# Reshaping a minibinder for a bacterial receiver domain

The target is a response regulator receiver domain-containing protein from Salinimicrobium catena.

Target sequence: MKNSSSQILIAEDDQVVARIQKFLLEKAVSLSPVMCKNGREALEFLERNAGDSEKILVILDLNMPEMNGWDFLEACKDSTYAEKVNVVVVTSSLFWEDEEKAASYQQVIGYYTKPITPSVLQDILQLPEVYGYFEPVLKSR

Starting minibinder: SAELQELYDMVRDRARRNRRRLRESASGEERRRIRADMAFVRPFMEALVEIFKEEGEPELLRMVRALMAQ

Folding the sequences together gives this model.
């Protein structure tokens, strides 16, 4: 199924992390991700736009100001758009309880430590819930 | 490329800022926060190594490795 309305959101407050993630995604897929500084911005985007989207991938940091990643996951799981949203957690947390807790959310399809590398991004794009929904960038000559 | 140079510059500038602030810090608490950010930044230097290898940028690769050695 082809759908140009599919979206990728990056919810990350650190500007260096966000810029690296944006670069890697734009090299791999033919779209620009939506950049959100916290969970609130991510939820506001979803509330306004998810109805028109086929699939939404959220690359989510757990530790953000204002509305953290846990608050985002709680709000998303009960939303009308929950079935369209898949979440990959990317975090600096070293606590194994965080990975286990994240896995308890139906929307969470992956859990990685920062930073996303090119190899990790390829793993994410090959996840069953992601594969085929985002047009890859063809390598130029 | 200009974009890859920008990625390097962002990481370099943050690393340099942390080193300067560490030298100027008088507080043990502030020094601990700065050292935590230095440890946080290092994996991003490693990510840039991987990016610059894949993009065929030997000069940027050499530069980020030199930055990591500091």
């Amino acid at each position: 199924m082809k759908n140009s309305s599919s979206q990728i959101l990056i919810a990350e407050d650190d500007q260096v992390v966000a810029r690296i993630q944006k670069f890697l995604l734009e090299k791999a897929v033919s779209l620009s991700p939506v950049m959100c500084k916290n969970g609130r911005e991510a939820l506001e985007f979803l509330e306004r736009n998810a109805g028109d989207s086929e699939k939404i991938l959220v690359i989510l940091d757990l530790n953000m100001p204002e509305m953290n990643g846990w608050d985002f996951l709680e709000a998303c799981k009960d939303s009308t758009y929950a079935e369209k949203v898949n979440v990959v957690v990317v975090t600096s947390s070293l606590f194994w309880e965080d990975e286990e807790k994240a896995a308890s959310y139906q929307q969470v399809i992956g859990y990685y430590t920062k930073p996303i590398t090119p190899s990790v991004l390829q793993d994410i794009l090959q996840l069953p819930e992601v594969y085929g929904y985002f047009e890859p960038v063809l390598k130029s000559r | 490329s200009a974009e890859l140079q920008e990625l390097y510059d962002m990481v370099r500038d943050r690393a340099r800022r942390n080193r300067r602030r560490l030298r100027e810090s008088a507080s043990g608490e502030e020094r601990r926060r700065i050292r935590a950010d230095m440890a946080f930044v290092r994996p991003f230097m490693e990510a840039l190594v991987e990016i610059f290898k894949e993009e065929g940028e030997p000069e940027l690769l050499r530069m980020v490795r030199a930055l990591m050695a500091q």

Every structure and binding effect described here is computed, not measured.

## The binder's first two helices

The first variant changes the binder's L to F at position 4 and R to L at position 14. The result is a large predicted loss, so the starting design remains the baseline. F4 still touches target F23 and also reaches K27, while L14 trades a salt bridge with target D14 for contact with V16. Binder E3 and L7 both lose hold of target R19. The lost contacts may outweigh the new ones, but neither substitution can be blamed alone.

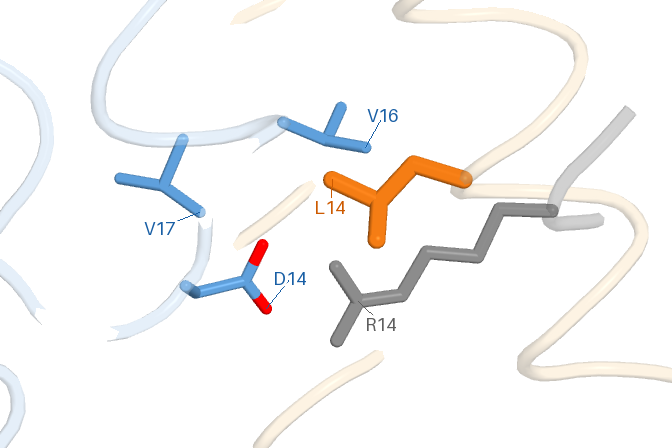
R to L at position 14, with the old side chain gray, the new one orange, and target D14, V16 and V17 blue. Here and below, any dashes link polar atoms that lie close in one sampled model; the text goes by what most predictions agree on, which may be fewer bonds.

Changing F to L at position 44 and R to Q at position 65 is computed to be favorable, and both substitutions enter the baseline. F44 lay against target V17, I20, K114 and P115, whereas the smaller leucine meets V16 and P115. Binder E50 gains a hydrogen bond to target S119. Position 65, on the third helix, makes no lasting target contact either way, so a better fit at 44 is the likelier explanation.

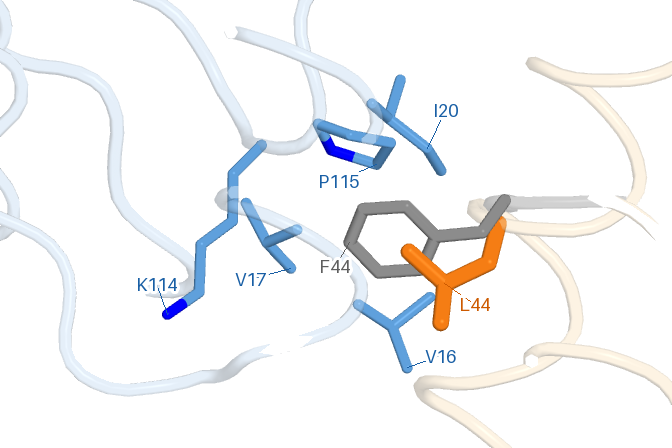
F to L at position 44, among target V16, V17, I20, K114 and P115.

With L to D at position 7 and A to N at position 47, the design is predicted to bind much worse, and both are dropped. L7 rested against target R19, I20 and F23, while aspartate offers only a salt bridge to R19. N47 touches target I20 and hydrogen-bonds to the backbone of I116. These polar bonds probably fail to repay the cost of putting water-loving groups on a hydrophobic surface.

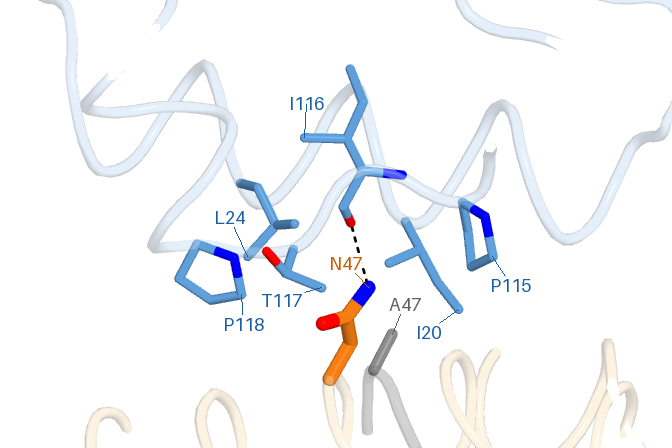
A to N at position 47, near target I20, P115, I116 and T117.

## Around target D14, V16 and R19

Next come E to A at position 3 and E to R at position 59. Predicted binding is essentially unchanged, and the baseline stands. A3 keeps contact with target F23 but gives up both a salt bridge to R19 and an awkward closeness to the target's negative E26, effects that may cancel. Neither residue at 59 engages the target.

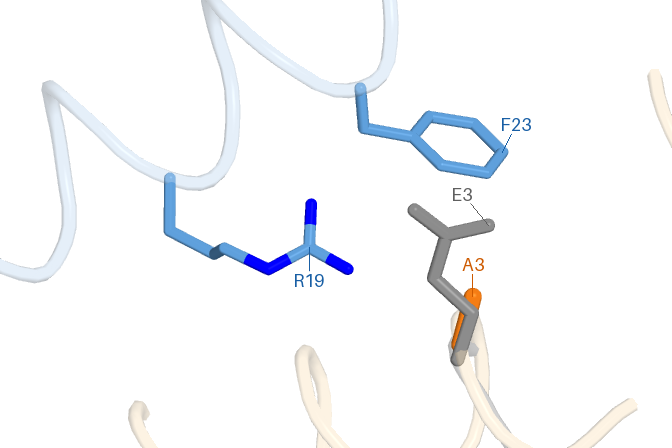
E to A at position 3, beside target R19 and F23.

Pairing R to S at position 14 with F to E at position 40 comes out level in the prediction and is not kept. The salt bridge from R14 to target D14 disappears, and position 40 exchanges target V17 and K114 for S92. Binder L44 picks up target I20. Neither original side chain appears indispensable here.

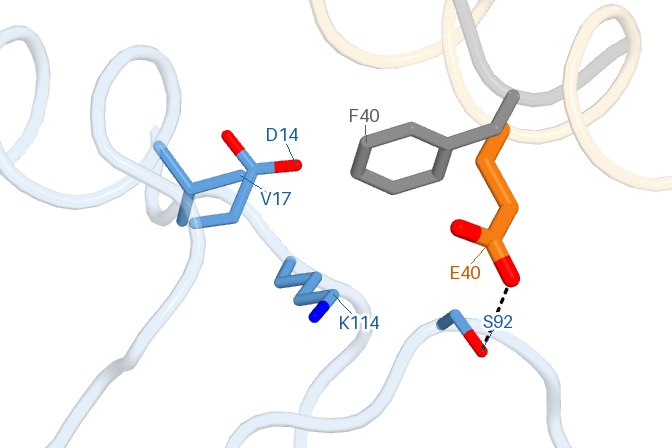
F to E at position 40, with target D14, V17, S92 and K114.

A variant with M to E at position 10 and L to F at position 48 shows no real predicted change, leaving the baseline in place. E10 holds on to target V16 but not R19, and binder E3 loses its bridge to R19 too. F48 meets target I20 as leucine did. Placing an acid near an arginine does not guarantee a salt bridge.

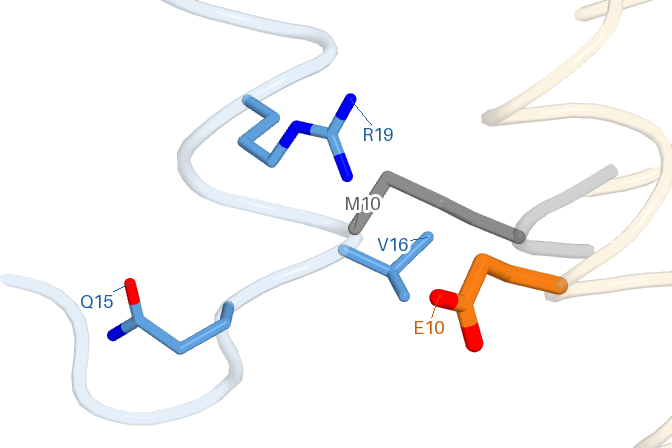
M to E at position 10, facing target Q15, V16 and R19.

Substituting Y to F at position 8 and M to L at position 10 is computed to be neutral, and neither is adopted. Position 8 has no stable contact with the target, while leucine covers target V16 and R19 much as the similarly hydrophobic methionine does.

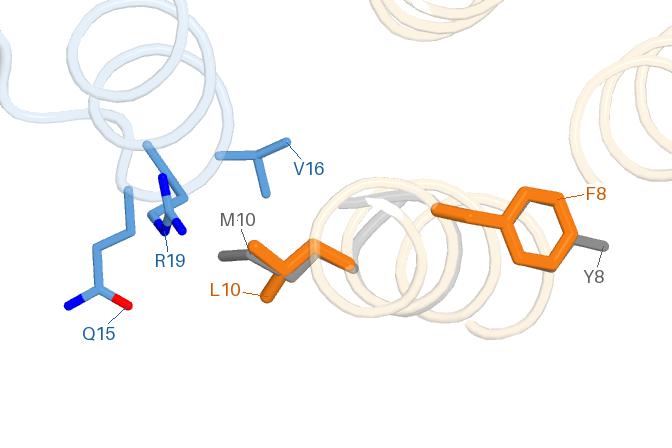
M to L at position 10 and Y to F at position 8, with target Q15, V16 and R19.

## Target F23, P118 and their surroundings

The combination of L to V at position 4 and I to S at position 51 comes out far behind in the prediction and is discarded. V4 still reaches target F23. I51, however, nestled against target F23, L24 and P118, which serine only grazes, and binder E50 loses its hydrogen bond to the backbone of target S119. Leaving that hydrophobic patch poorly covered is the likely cost.

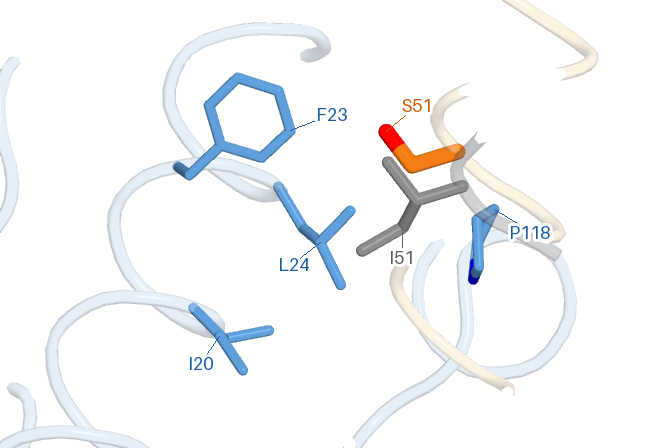
I to S at position 51, with target I20, F23, L24 and P118.

Changing E to A at position 24 and E to V at position 54 leaves predicted binding about where it was, so the baseline holds. Binder position 24 makes no persistent contact, and valine at 54 leans on target P118 as glutamate did. That contact seems not to need a charge.

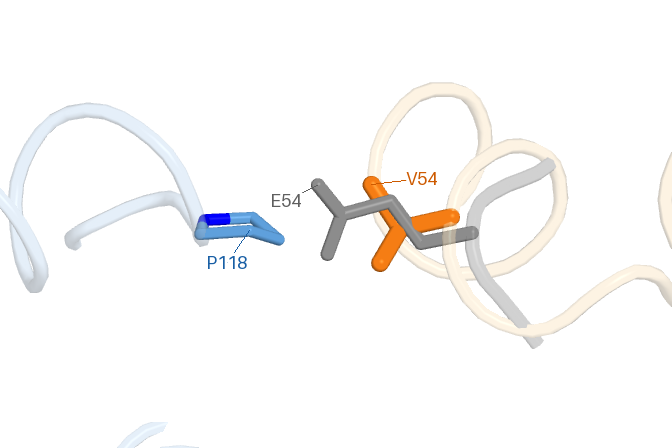
E to V at position 54, next to target P118.

Another variant combines L to A at position 4, F to V at position 40 and E to V at position 54. It yields a predicted gain and becomes the baseline. A4 now only brushes target F23, V40 leaves target V17 and K114 to skim D14, and V54 stays on target P118. Binder L44 gains target I20, while binder E3 loses its bridge to R19. These mostly thinner contacts do not explain the gain, and no single substitution can claim it.

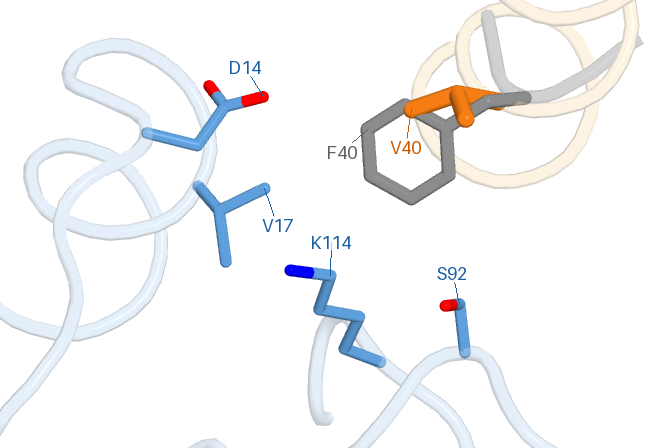
F to V at position 40, with target D14, V17, S92 and K114.

## Along the target helix from Q15 to K27

Together, E to Q at position 3, L to Q at position 7 and M to V at position 10 are computed to be strongly unfavorable, and none is retained. Q3 stays on target F23, V10 loses target V16, and binder I51 slips off target L24. Q7 touches the same target residues as leucine: R19, I20 and F23. Alongside the aspartate variant, this suggests that position 7 needs a nonpolar side chain, though neither variant isolates it.

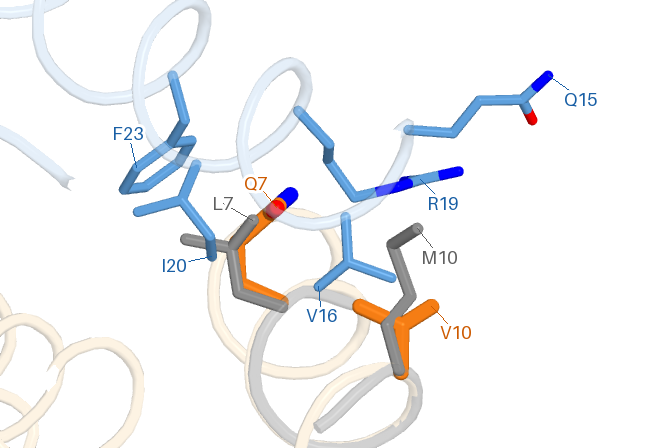
L to Q at position 7 and M to V at position 10, against target V16, R19, I20 and F23.

Introducing L to R at position 44 and E to G at position 55 brings a large predicted loss, so the baseline is unchanged. R44 keeps target V16, I20 and P115 and adds a salt bridge to D14, but it puts a charge among hydrophobic neighbors. Glycine gives up E55's contact with target F23 and its bridge to K27, and it also tends to destabilize helices. Either substitution could be responsible.

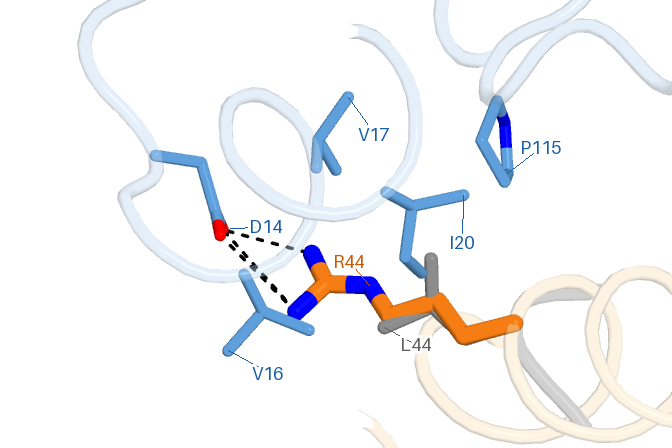
L to R at position 44, among target D14, V16, I20 and P115.

With Q to R at position 5 and Q to R at position 65, the prediction is roughly a tie, and neither goes forward. Both positions lack lasting target contacts before and after. Binder E55 gains a salt bridge to target K139, with no evident benefit.

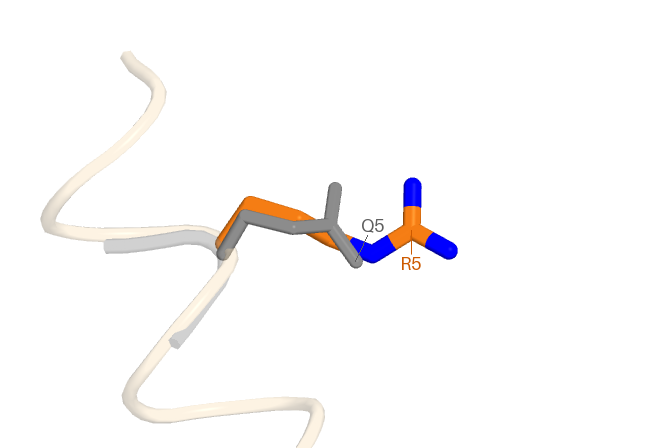
Q to R at position 5, with no target residue close enough to be drawn.

The variant carrying A to G at position 47 and I to L at position 51 is predicted to bind far worse and is set aside. Glycine removes alanine's light touch on target P115, I116 and T117. L51 keeps target F23 but misses L24 and P118. Side-chain shape may therefore matter at 51, although a helix loosened by glycine could also explain the result.

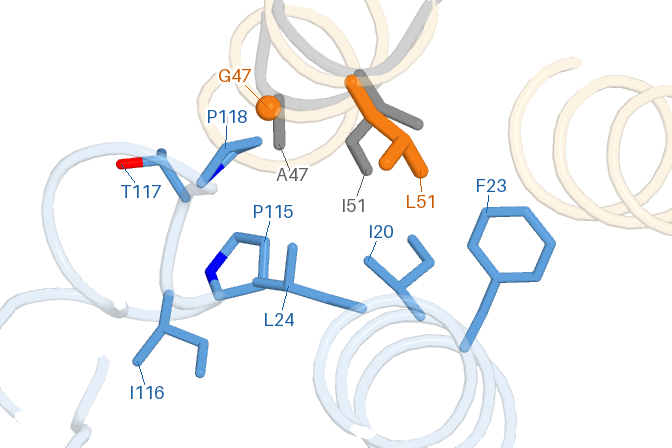
I to L at position 51 and A to G at position 47, with target F23, L24 and P115 through P118.

Combining M to L at position 10 with V to I at position 11 comes out behind in the prediction, and the baseline stays. L10 retains target R19 but loses V16. V11 lightly touched target V16 and I20, whereas I11 grazes only V16. Binder E50 also loses its bond to the backbone of target S119. Since L10 was tolerated earlier, suspicion falls on the extra bulk at 11, though the baseline has changed in between.

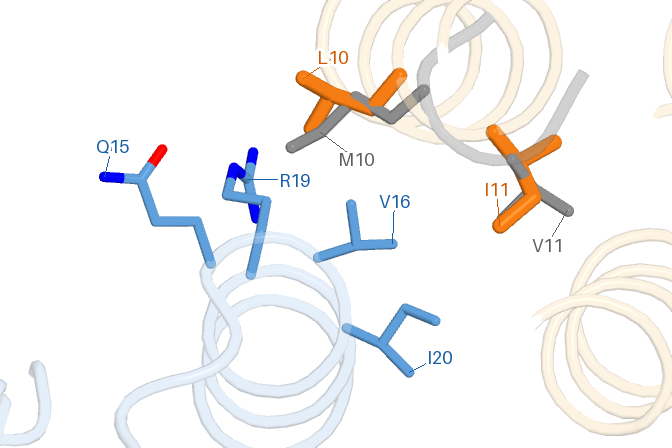
M to L at position 10 and V to I at position 11, near target V16, R19 and I20.

## The target's K114 loop and the interface rim

Changing V to F at position 40 and P to K at position 43 comes out ahead in the prediction, and both join the baseline. The restored phenylalanine lies against target V17, K114 and P115, while K43 only skims P115. Binder A47 and E50 settle onto target P115 and T117 respectively, as binder L44 and L48 leave target I20. Removing a proline may let the second helix sit better along this loop. F40 was dispensable earlier, so the gain cannot simply be assigned to its ring.

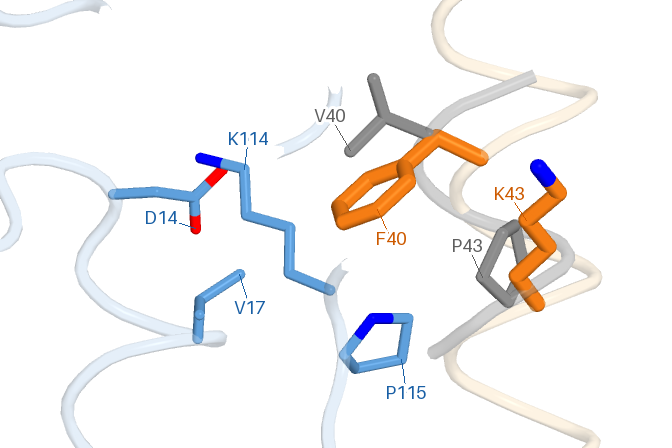
V to F at position 40 and P to K at position 43, with target D14, V17, K114 and P115.

A variant with E to Q at position 6, M to Y at position 10 and E to W at position 55 is computed to be unfavorable and is not adopted. Q6 loses the salt bridge to target R19, while Y10 hydrogen-bonds to that arginine but leaves target Q15. W55 spreads over target F23, L24, K27 and P118 at the expense of the bridge to K27. The broader contact may not make up for the lost charge pairs.

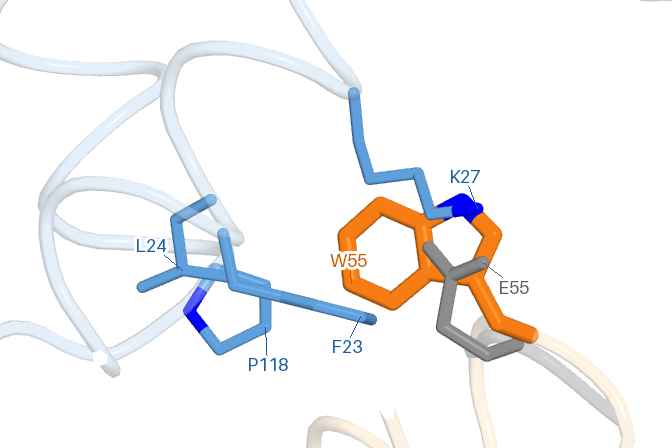
E to W at position 55, with target F23, L24, K27 and P118.

## The whole interface

The best design carries L to A at position 4, P to K at position 43, F to L at position 44, E to V at position 54 and R to Q at position 65. It is predicted to bind far better than the starting design, and its interface is modelled with confidence.

Final sequence: SAEAQELYDMVRDRARRNRRRLRESASGEERRRIRADMAFVRKLMEALVEIFKVEGEPELLRMVQALMAQ

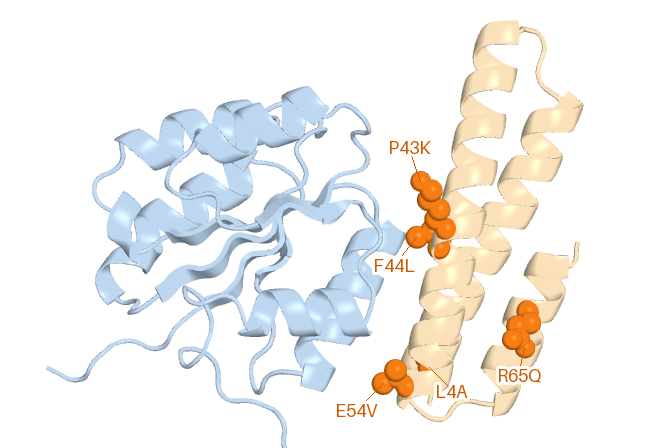
The final complex, with the target pale blue, the binder pale orange and side chains that differ from the start as orange spheres.

The predictions favor a hydrophobic center: binder L7 against target R19, I20 and F23, binder L44 against target V16 and P115, and binder I51 against target F23, L24 and P118. A small alanine at 47 suits the space beside target P115. Because substitutions always came in groups, these preferences are inferences.

Around that center, the favored design pairs binder E6 with target R19 and binder E55 with target K27, while binder E50 hydrogen-bonds to target S119. It has a small residue at 4, methionine at 10, and phenylalanine at 40 together with lysine in place of proline at 43. Binder positions 3, 14 and 54 appear more forgiving.

The predictions argue against polar or charged side chains at 7, 44 and 51, even where they add a salt bridge. They also suggest avoiding leucine at 51, glycine or asparagine at 47, and glycine or tryptophan in place of the glutamate at 55.